The target is an ASCH domain-containing protein from Bacteroidota.

Target sequence: MLFKEIHLKSIKSGEITLAFRKWHKASVKIGSLVHTTVGLIKIDDIQVVNEIDITDQDAVMAGYHETLQLLKSFGPNNRGNIYKITVSYHSADPRIKLREQTELSEDQFNELKNKVDKLDRLSKQGFWTNKILLAIKENPNLHAIGIAKLTGFEKEWLKLNIRKLKNLGLTISQPVGYEISPLGNEYLNRHGL

Starting minibinder sequence: DLLREFERRFDEGGDDVDDAFYAALGLDGLFQLMEEVFEAFQFGEISRDRYDRYHRALYRYYRKHYPDDPDLRSYLRQMADYL

Here is the predicted structure of the unmutated complex.
């Protein structure tokens, strides 16, 4: 589920509490946390509704002036169900805090190192984590194809395993390619890299 | 179906579609198509390779015609964060 930037700010402030989508099937469930640029948005409720049941107040609570504007936001798609989705701001994204952490105690560093070492031990590729982290650090926003060429790893294997590094807070996925996080840079610095 | 029409033109056009197709959608139609491509990937209806190829085509047109659109940056970050 994707949100317009203008709606994200108003969801965070509490001015918007609804979103409407015309989908063939729901992409989210009640209780889902959606990661966005403003933080985590919680899906509080999902209802299938008819177009006639949408009020101008519903449109306002979804960030539109009135129902006609809301209906136009579906674009040329005239198929699927209309979902009335109740949304709220849940919290800041805890992954941002993780990847921005640069003041590690010895215990925190050793815990992170043990998780990274486990990734290398479980791989048939041998020691890959530092090689990929360095390639990302030195080549910000390079596509996975480009990183694969530089490192000699297979592209699809590489994408799956960079996601594991991201989940540890060491990398940031960008619209194009990847970046080293502040945490990832600190991790490499402690290895003399 | 907007996604099926896009997929058909994409395959016929050699990994893109004519700019006239995107221009006829307008900005709201482009956001809808970008969301439908992302959802098709999330539901396993298209492969990661298919998603990356469709996304590259959509991103090329968006960057050329709407380079400063804050909604585009928000969408791109939300999608990247899932991947």

All structures here are computed, so every effect on binding is a prediction rather than a measurement.

The first mutant changes binder tyrosine 82 to alanine and ranks about level with the starting design, which remains the incumbent. Either side chain, on helix 5, only grazes the target's Arg163 and Lys166, so the ring appears to contribute little.

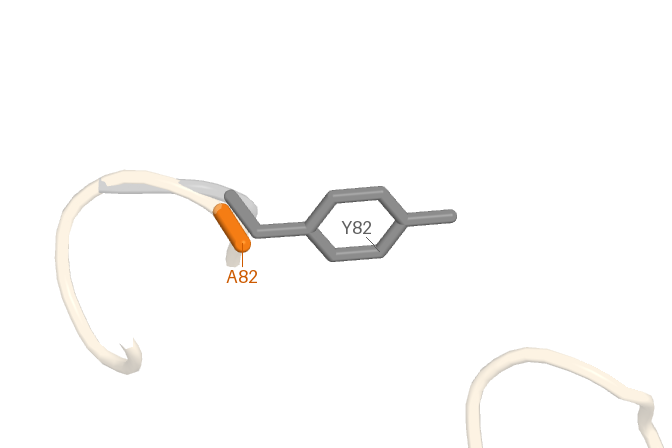
Tyrosine 82 to alanine, with the old side chain gray and the new one orange; target residues, blue in close-ups, are too distant to be drawn here. Dashes in these pictures mark polar contacts in a single prediction; the text follows the consensus of the predictions, so the two can differ.

Changing binder aspartate 28 to asparagine gives a large predicted gain. On helix 3, Asp28 forms a salt bridge with the target's Lys4, whereas Asn28 hydrogen-bonds to the backbone of target Lys72 and rests against Ser73. The amide can donate a hydrogen bond, which the carboxylate cannot, and this may suit the site better than a charge. Elsewhere, binder Arg48 trades one positive target neighbor, Lys159, for another, Arg163. This mutant becomes the incumbent.

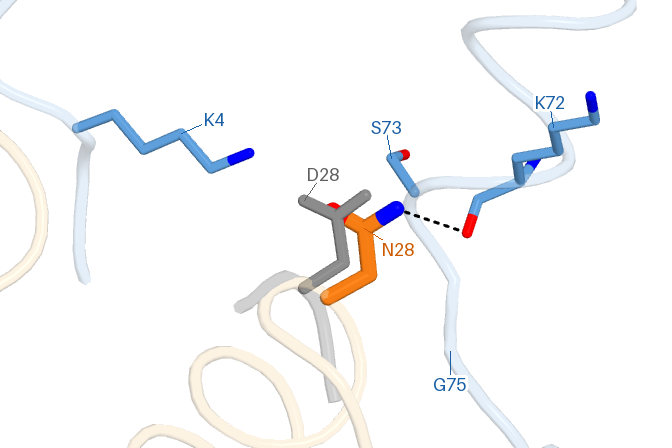
Aspartate 28 to asparagine, with target Lys4, Lys72, Ser73 and Gly75.

Mutating binder tyrosine 59 to histidine leaves predicted binding about the same, and the incumbent stays. The tyrosine, on helix 4, lies against target Pro175 and Val176, while the smaller histidine only brushes Pro175. That packing seems dispensable, or is offset by new contacts elsewhere.

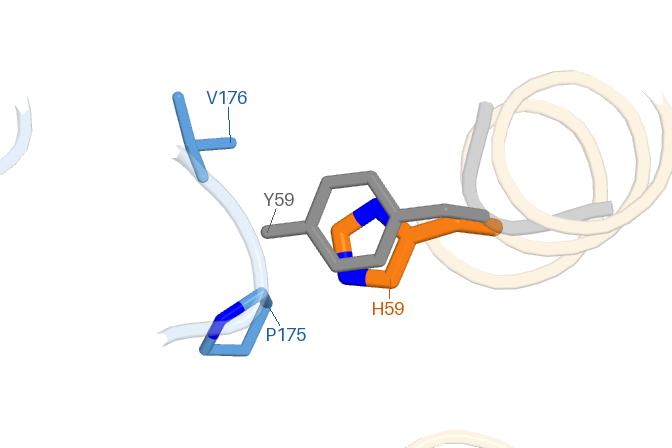
Tyrosine 59 to histidine, beside target Pro175 and Val176.

Binder leucine 83 to histidine makes no real difference to the ranking and is not kept. This terminal residue skims target Lys166 and Ser173. Histidine also comes near Arg163, Gln174 and Pro175 of the target, but engages none of them firmly.

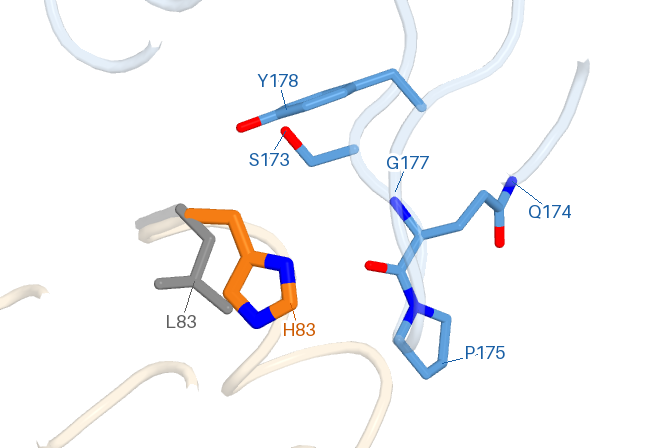
Leucine 83 to histidine, near target Ser173, Gln174 and Pro175.

The calculation is indifferent to binder glutamate 39 to methionine, so Glu39 stays. From helix 3, the glutamate hydrogen-bonds to target Ser27 and the backbone of Met1. Methionine gives up those bonds and nestles against target Met1, Trp23 and Ser27, suggesting a roughly even exchange of polar contacts for packing.

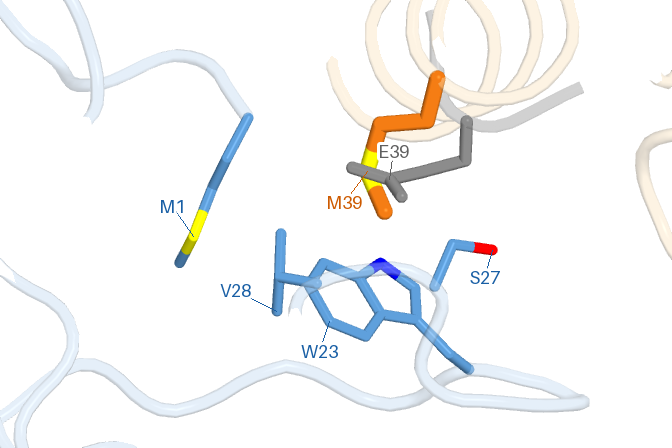
Glutamate 39 to methionine, with target Met1, Trp23, Ser27 and Val28.

The mutant taking binder aspartate 49 to tryptophan is a poorer predicted binder and is dropped. Asp49, on helix 4, sits near the similarly charged target Glu156, yet removing this apparent repulsion does not help. The tryptophan finds no stable partner, and binder Phe43 loses its contact with target Lys25.

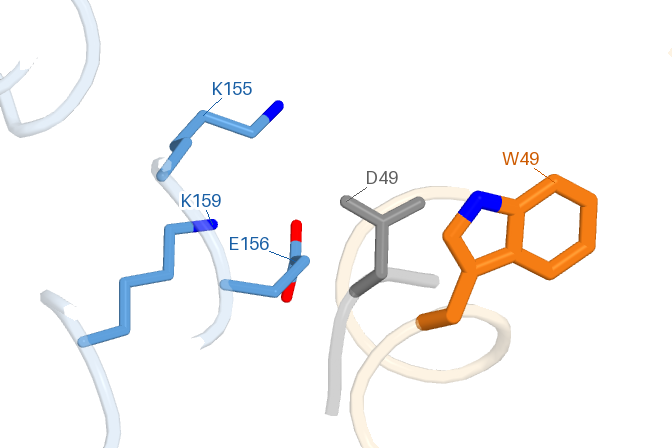
Aspartate 49 to tryptophan, near target Lys155, Glu156 and Lys159.

Binder aspartate 49 to glutamate also ranks worse than the incumbent. Glutamate keeps the charge but makes no lasting target contact, and binder Phe43 again parts from target Lys25. Charge alone therefore seems insufficient. The short aspartate may fit best near target Lys155 and Lys159, though the contacts do not establish this.

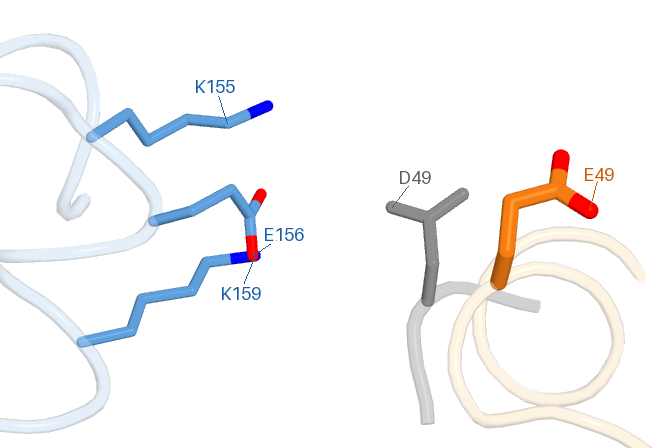
Aspartate 49 to glutamate, near target Lys155, Glu156 and Lys159.

With binder histidine 55 changed to isoleucine, predicted binding is stronger. Both side chains reach from helix 4 to target Pro175, and the branched hydrocarbon plausibly matches the nonpolar proline ring better than a polar imidazole does. Hydrogen bonds also appear between binder Glu39 and the target's Ser27 backbone, and between the binder's Leu83 backbone and target Lys166. The incumbent now carries both Asn28 and Ile55.

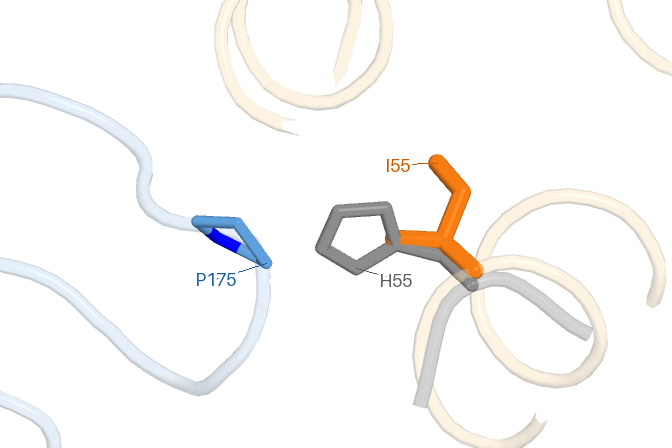
Histidine 55 to isoleucine, beside target Pro175.

Binder glutamate 36 to glutamine is neutral in the calculation and is not carried forward. The glutamate, on helix 3, has only a glancing contact with target Asn78, and the glutamine has no consistent partner. The charge here appears unimportant.

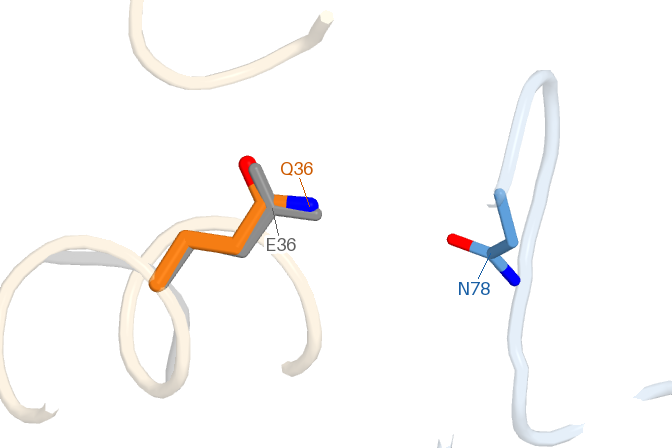
Glutamate 36 to glutamine, with target Asn78.

Mutating binder glutamine 78 to phenylalanine brings a large predicted loss. Gln78, on helix 5, sits against target Leu2 and hydrogen-bonds to the backbone of Phe3. The ring keeps the Leu2 contact and adds target His35 and Thr36, but cannot form that bond. The added packing apparently fails to compensate.

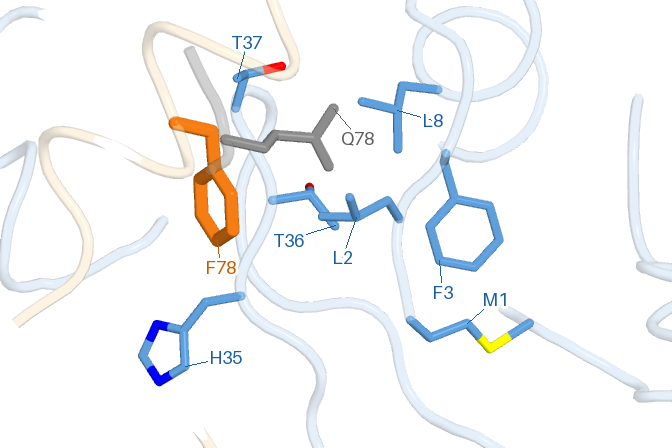
Glutamine 78 to phenylalanine, among target Leu2, Phe3, His35 and Thr36.

Binder glutamine 78 to tyrosine is likewise strongly disfavored by the calculation. Tyrosine touches target Leu2, His35 and Thr36 and even hydrogen-bonds to the His35 backbone, but the bond to target Phe3 is again missing. A hydrogen bond to a different partner seems to be no substitute, and the incumbent keeps Gln78.

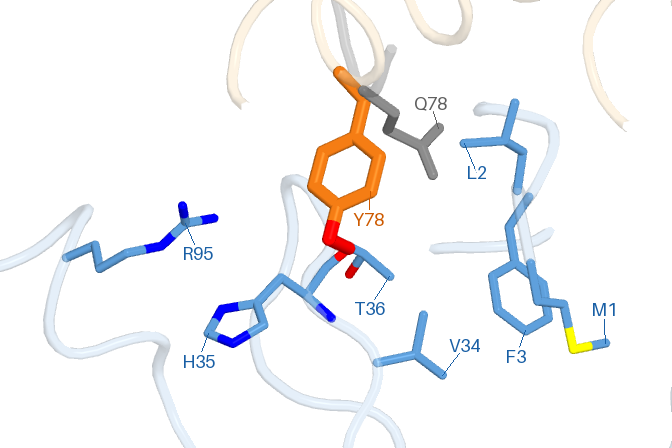
Glutamine 78 to tyrosine, among target Leu2, Phe3, His35 and Thr36.

Changing binder aspartate 71 to serine makes predicted binding far weaker, so the incumbent stands. Asp71, on helix 5, fits against target Lys4 and Ile6 and hydrogen-bonds to the backbone of Glu5 and Ile6. Serine only grazes target Lys4 and Glu5. A carboxylate can accept bonds from consecutive backbone amides, a job for which serine is probably too short and lacks the charge.

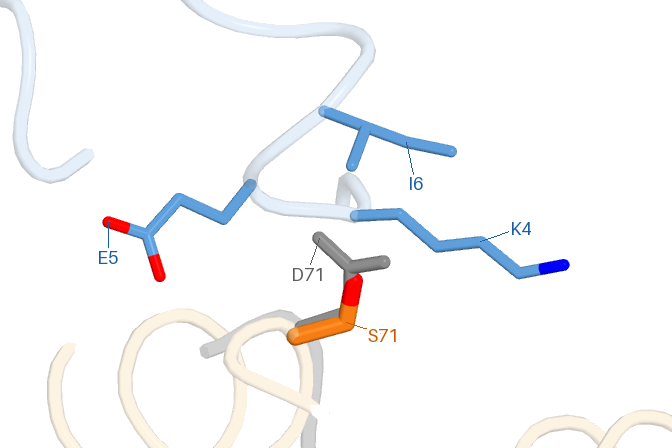
Aspartate 71 to serine, with target Lys4, Glu5 and Ile6.

Binder arginine 56 to isoleucine ranks alongside the incumbent and is not adopted. Both residues contact target His143 and Val176 from helix 4. Isoleucine loses the hydrogen bond to His143 but also removes a positive charge near target Lys159, and the two effects may cancel.

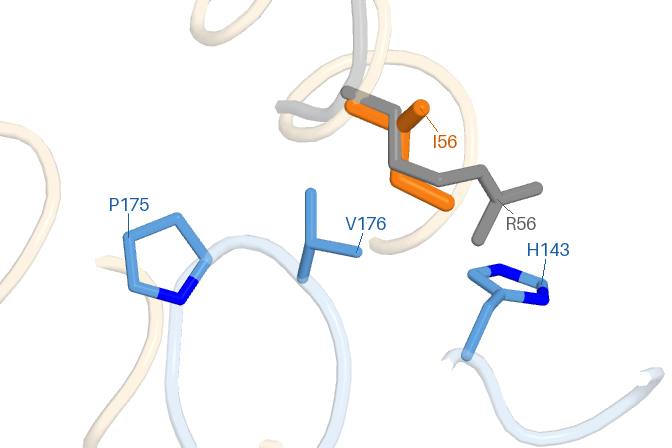
Arginine 56 to isoleucine, with target His143, Pro175 and Val176.

Binder glutamine 78 to leucine yields a far poorer predicted binder and is discarded. Leucine lies against target Leu2, Thr36 and Thr37, with no bond to the Phe3 backbone. Because it is close to glutamine in size, aromatic bulk alone cannot explain the losses at this position. The missing backbone bond, common to all three replacements, is the likelier cause.

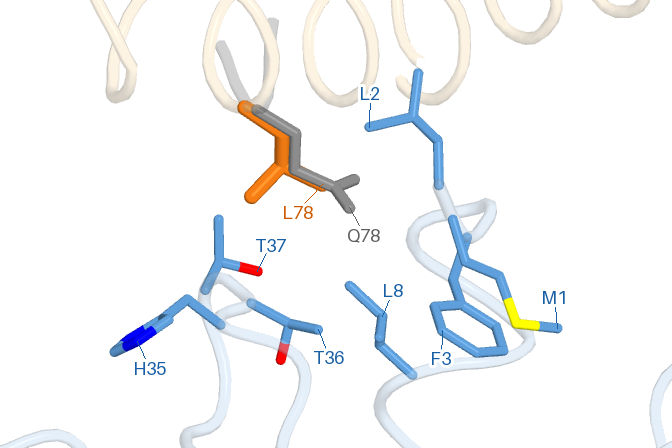
Glutamine 78 to leucine, among target Leu2, Phe3, Thr36 and Thr37.

The mutation of binder arginine 48 to lysine is a predicted loss, and Arg48 stays. On helix 4, the arginine leans against target Arg163 despite their shared charge, while lysine hardly reaches it. Flat guanidinium groups can stack, which may explain the preference. Binder Glu39 also exchanges its hydrogen bonds to target Met1 and Ser27 for one to Trp23, so the cause may not be purely local.

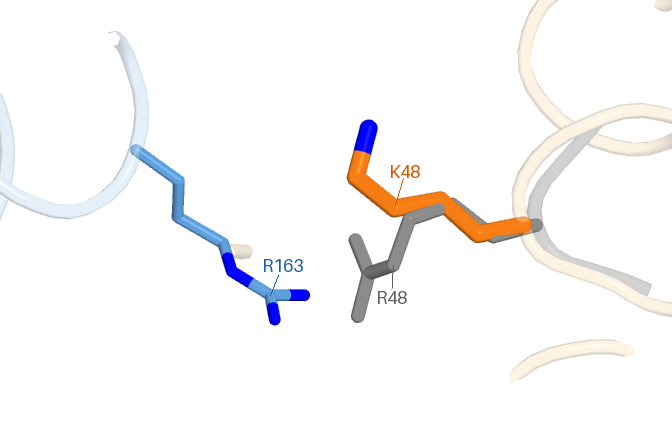
Arginine 48 to lysine, beside target Arg163.

Binder leucine 83 to valine leaves the ranking essentially unchanged, and the incumbent is retained. The Leu83 backbone hydrogen-bonds to target Lys166 and Ser173, whereas valine only skims these residues and Arg163. As with histidine, the end of the chain appears tolerant of substitution.

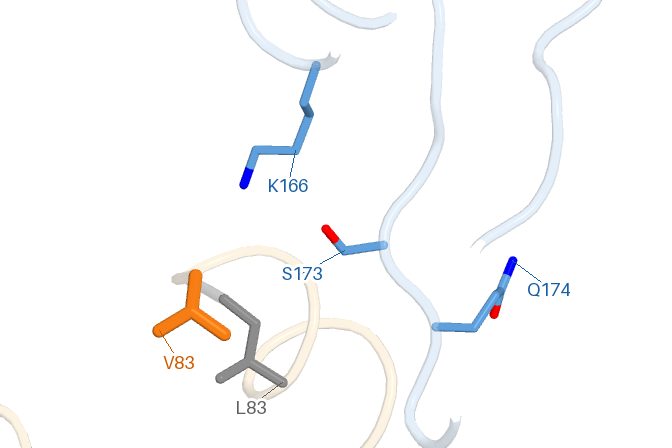
Leucine 83 to valine, near target Lys166, Ser173 and Gln174.

The best design overall carries aspartate 28 to asparagine and histidine 55 to isoleucine. It ranks far better than the starting design, and its interface is predicted with confidence.

Final sequence: DLLREFERRFDEGGDDVDDAFYAALGLNGLFQLMEEVFEAFQFGEISRDRYDRYIRALYRYYRKHYPDDPDLRSYLRQMADYL

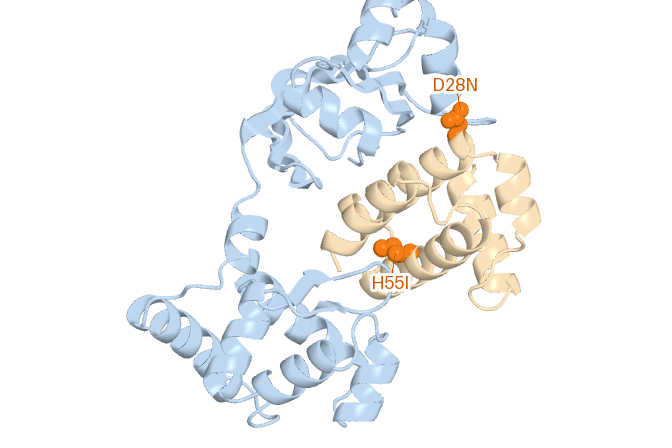
The whole final complex, with the target pale blue, the binder pale orange and the mutated side chains Asn28 and Ile55 as orange spheres.

Against this target, the predictions favor polar side chains placed to hydrogen-bond with its backbone. Binder Asp71 meets target Glu5 and Ile6, binder Gln78 meets target Phe3, and a neutral amide at binder position 28 meets target Lys72. On helix 4, they favor nonpolar Ile55 against target Pro175, Arg48 against target Arg163, and the short acid Asp49, which in the final model forms a salt bridge with target Lys159. Binder Glu35, Phe38, Tyr75 and Met79 also gather around target Leu2, though no mutant tests them.

Binder positions 36, 39, 56, 59, 82 and 83 accept the substitutions tried with little predicted effect. The calculations argue against trading the backbone bonds at 71 and 78 for a smaller side chain or more hydrophobic packing, and against enlarging residue 49. Conserving charge is no guarantee either, since lysine at 48 and glutamate at 49 both weaken predicted binding.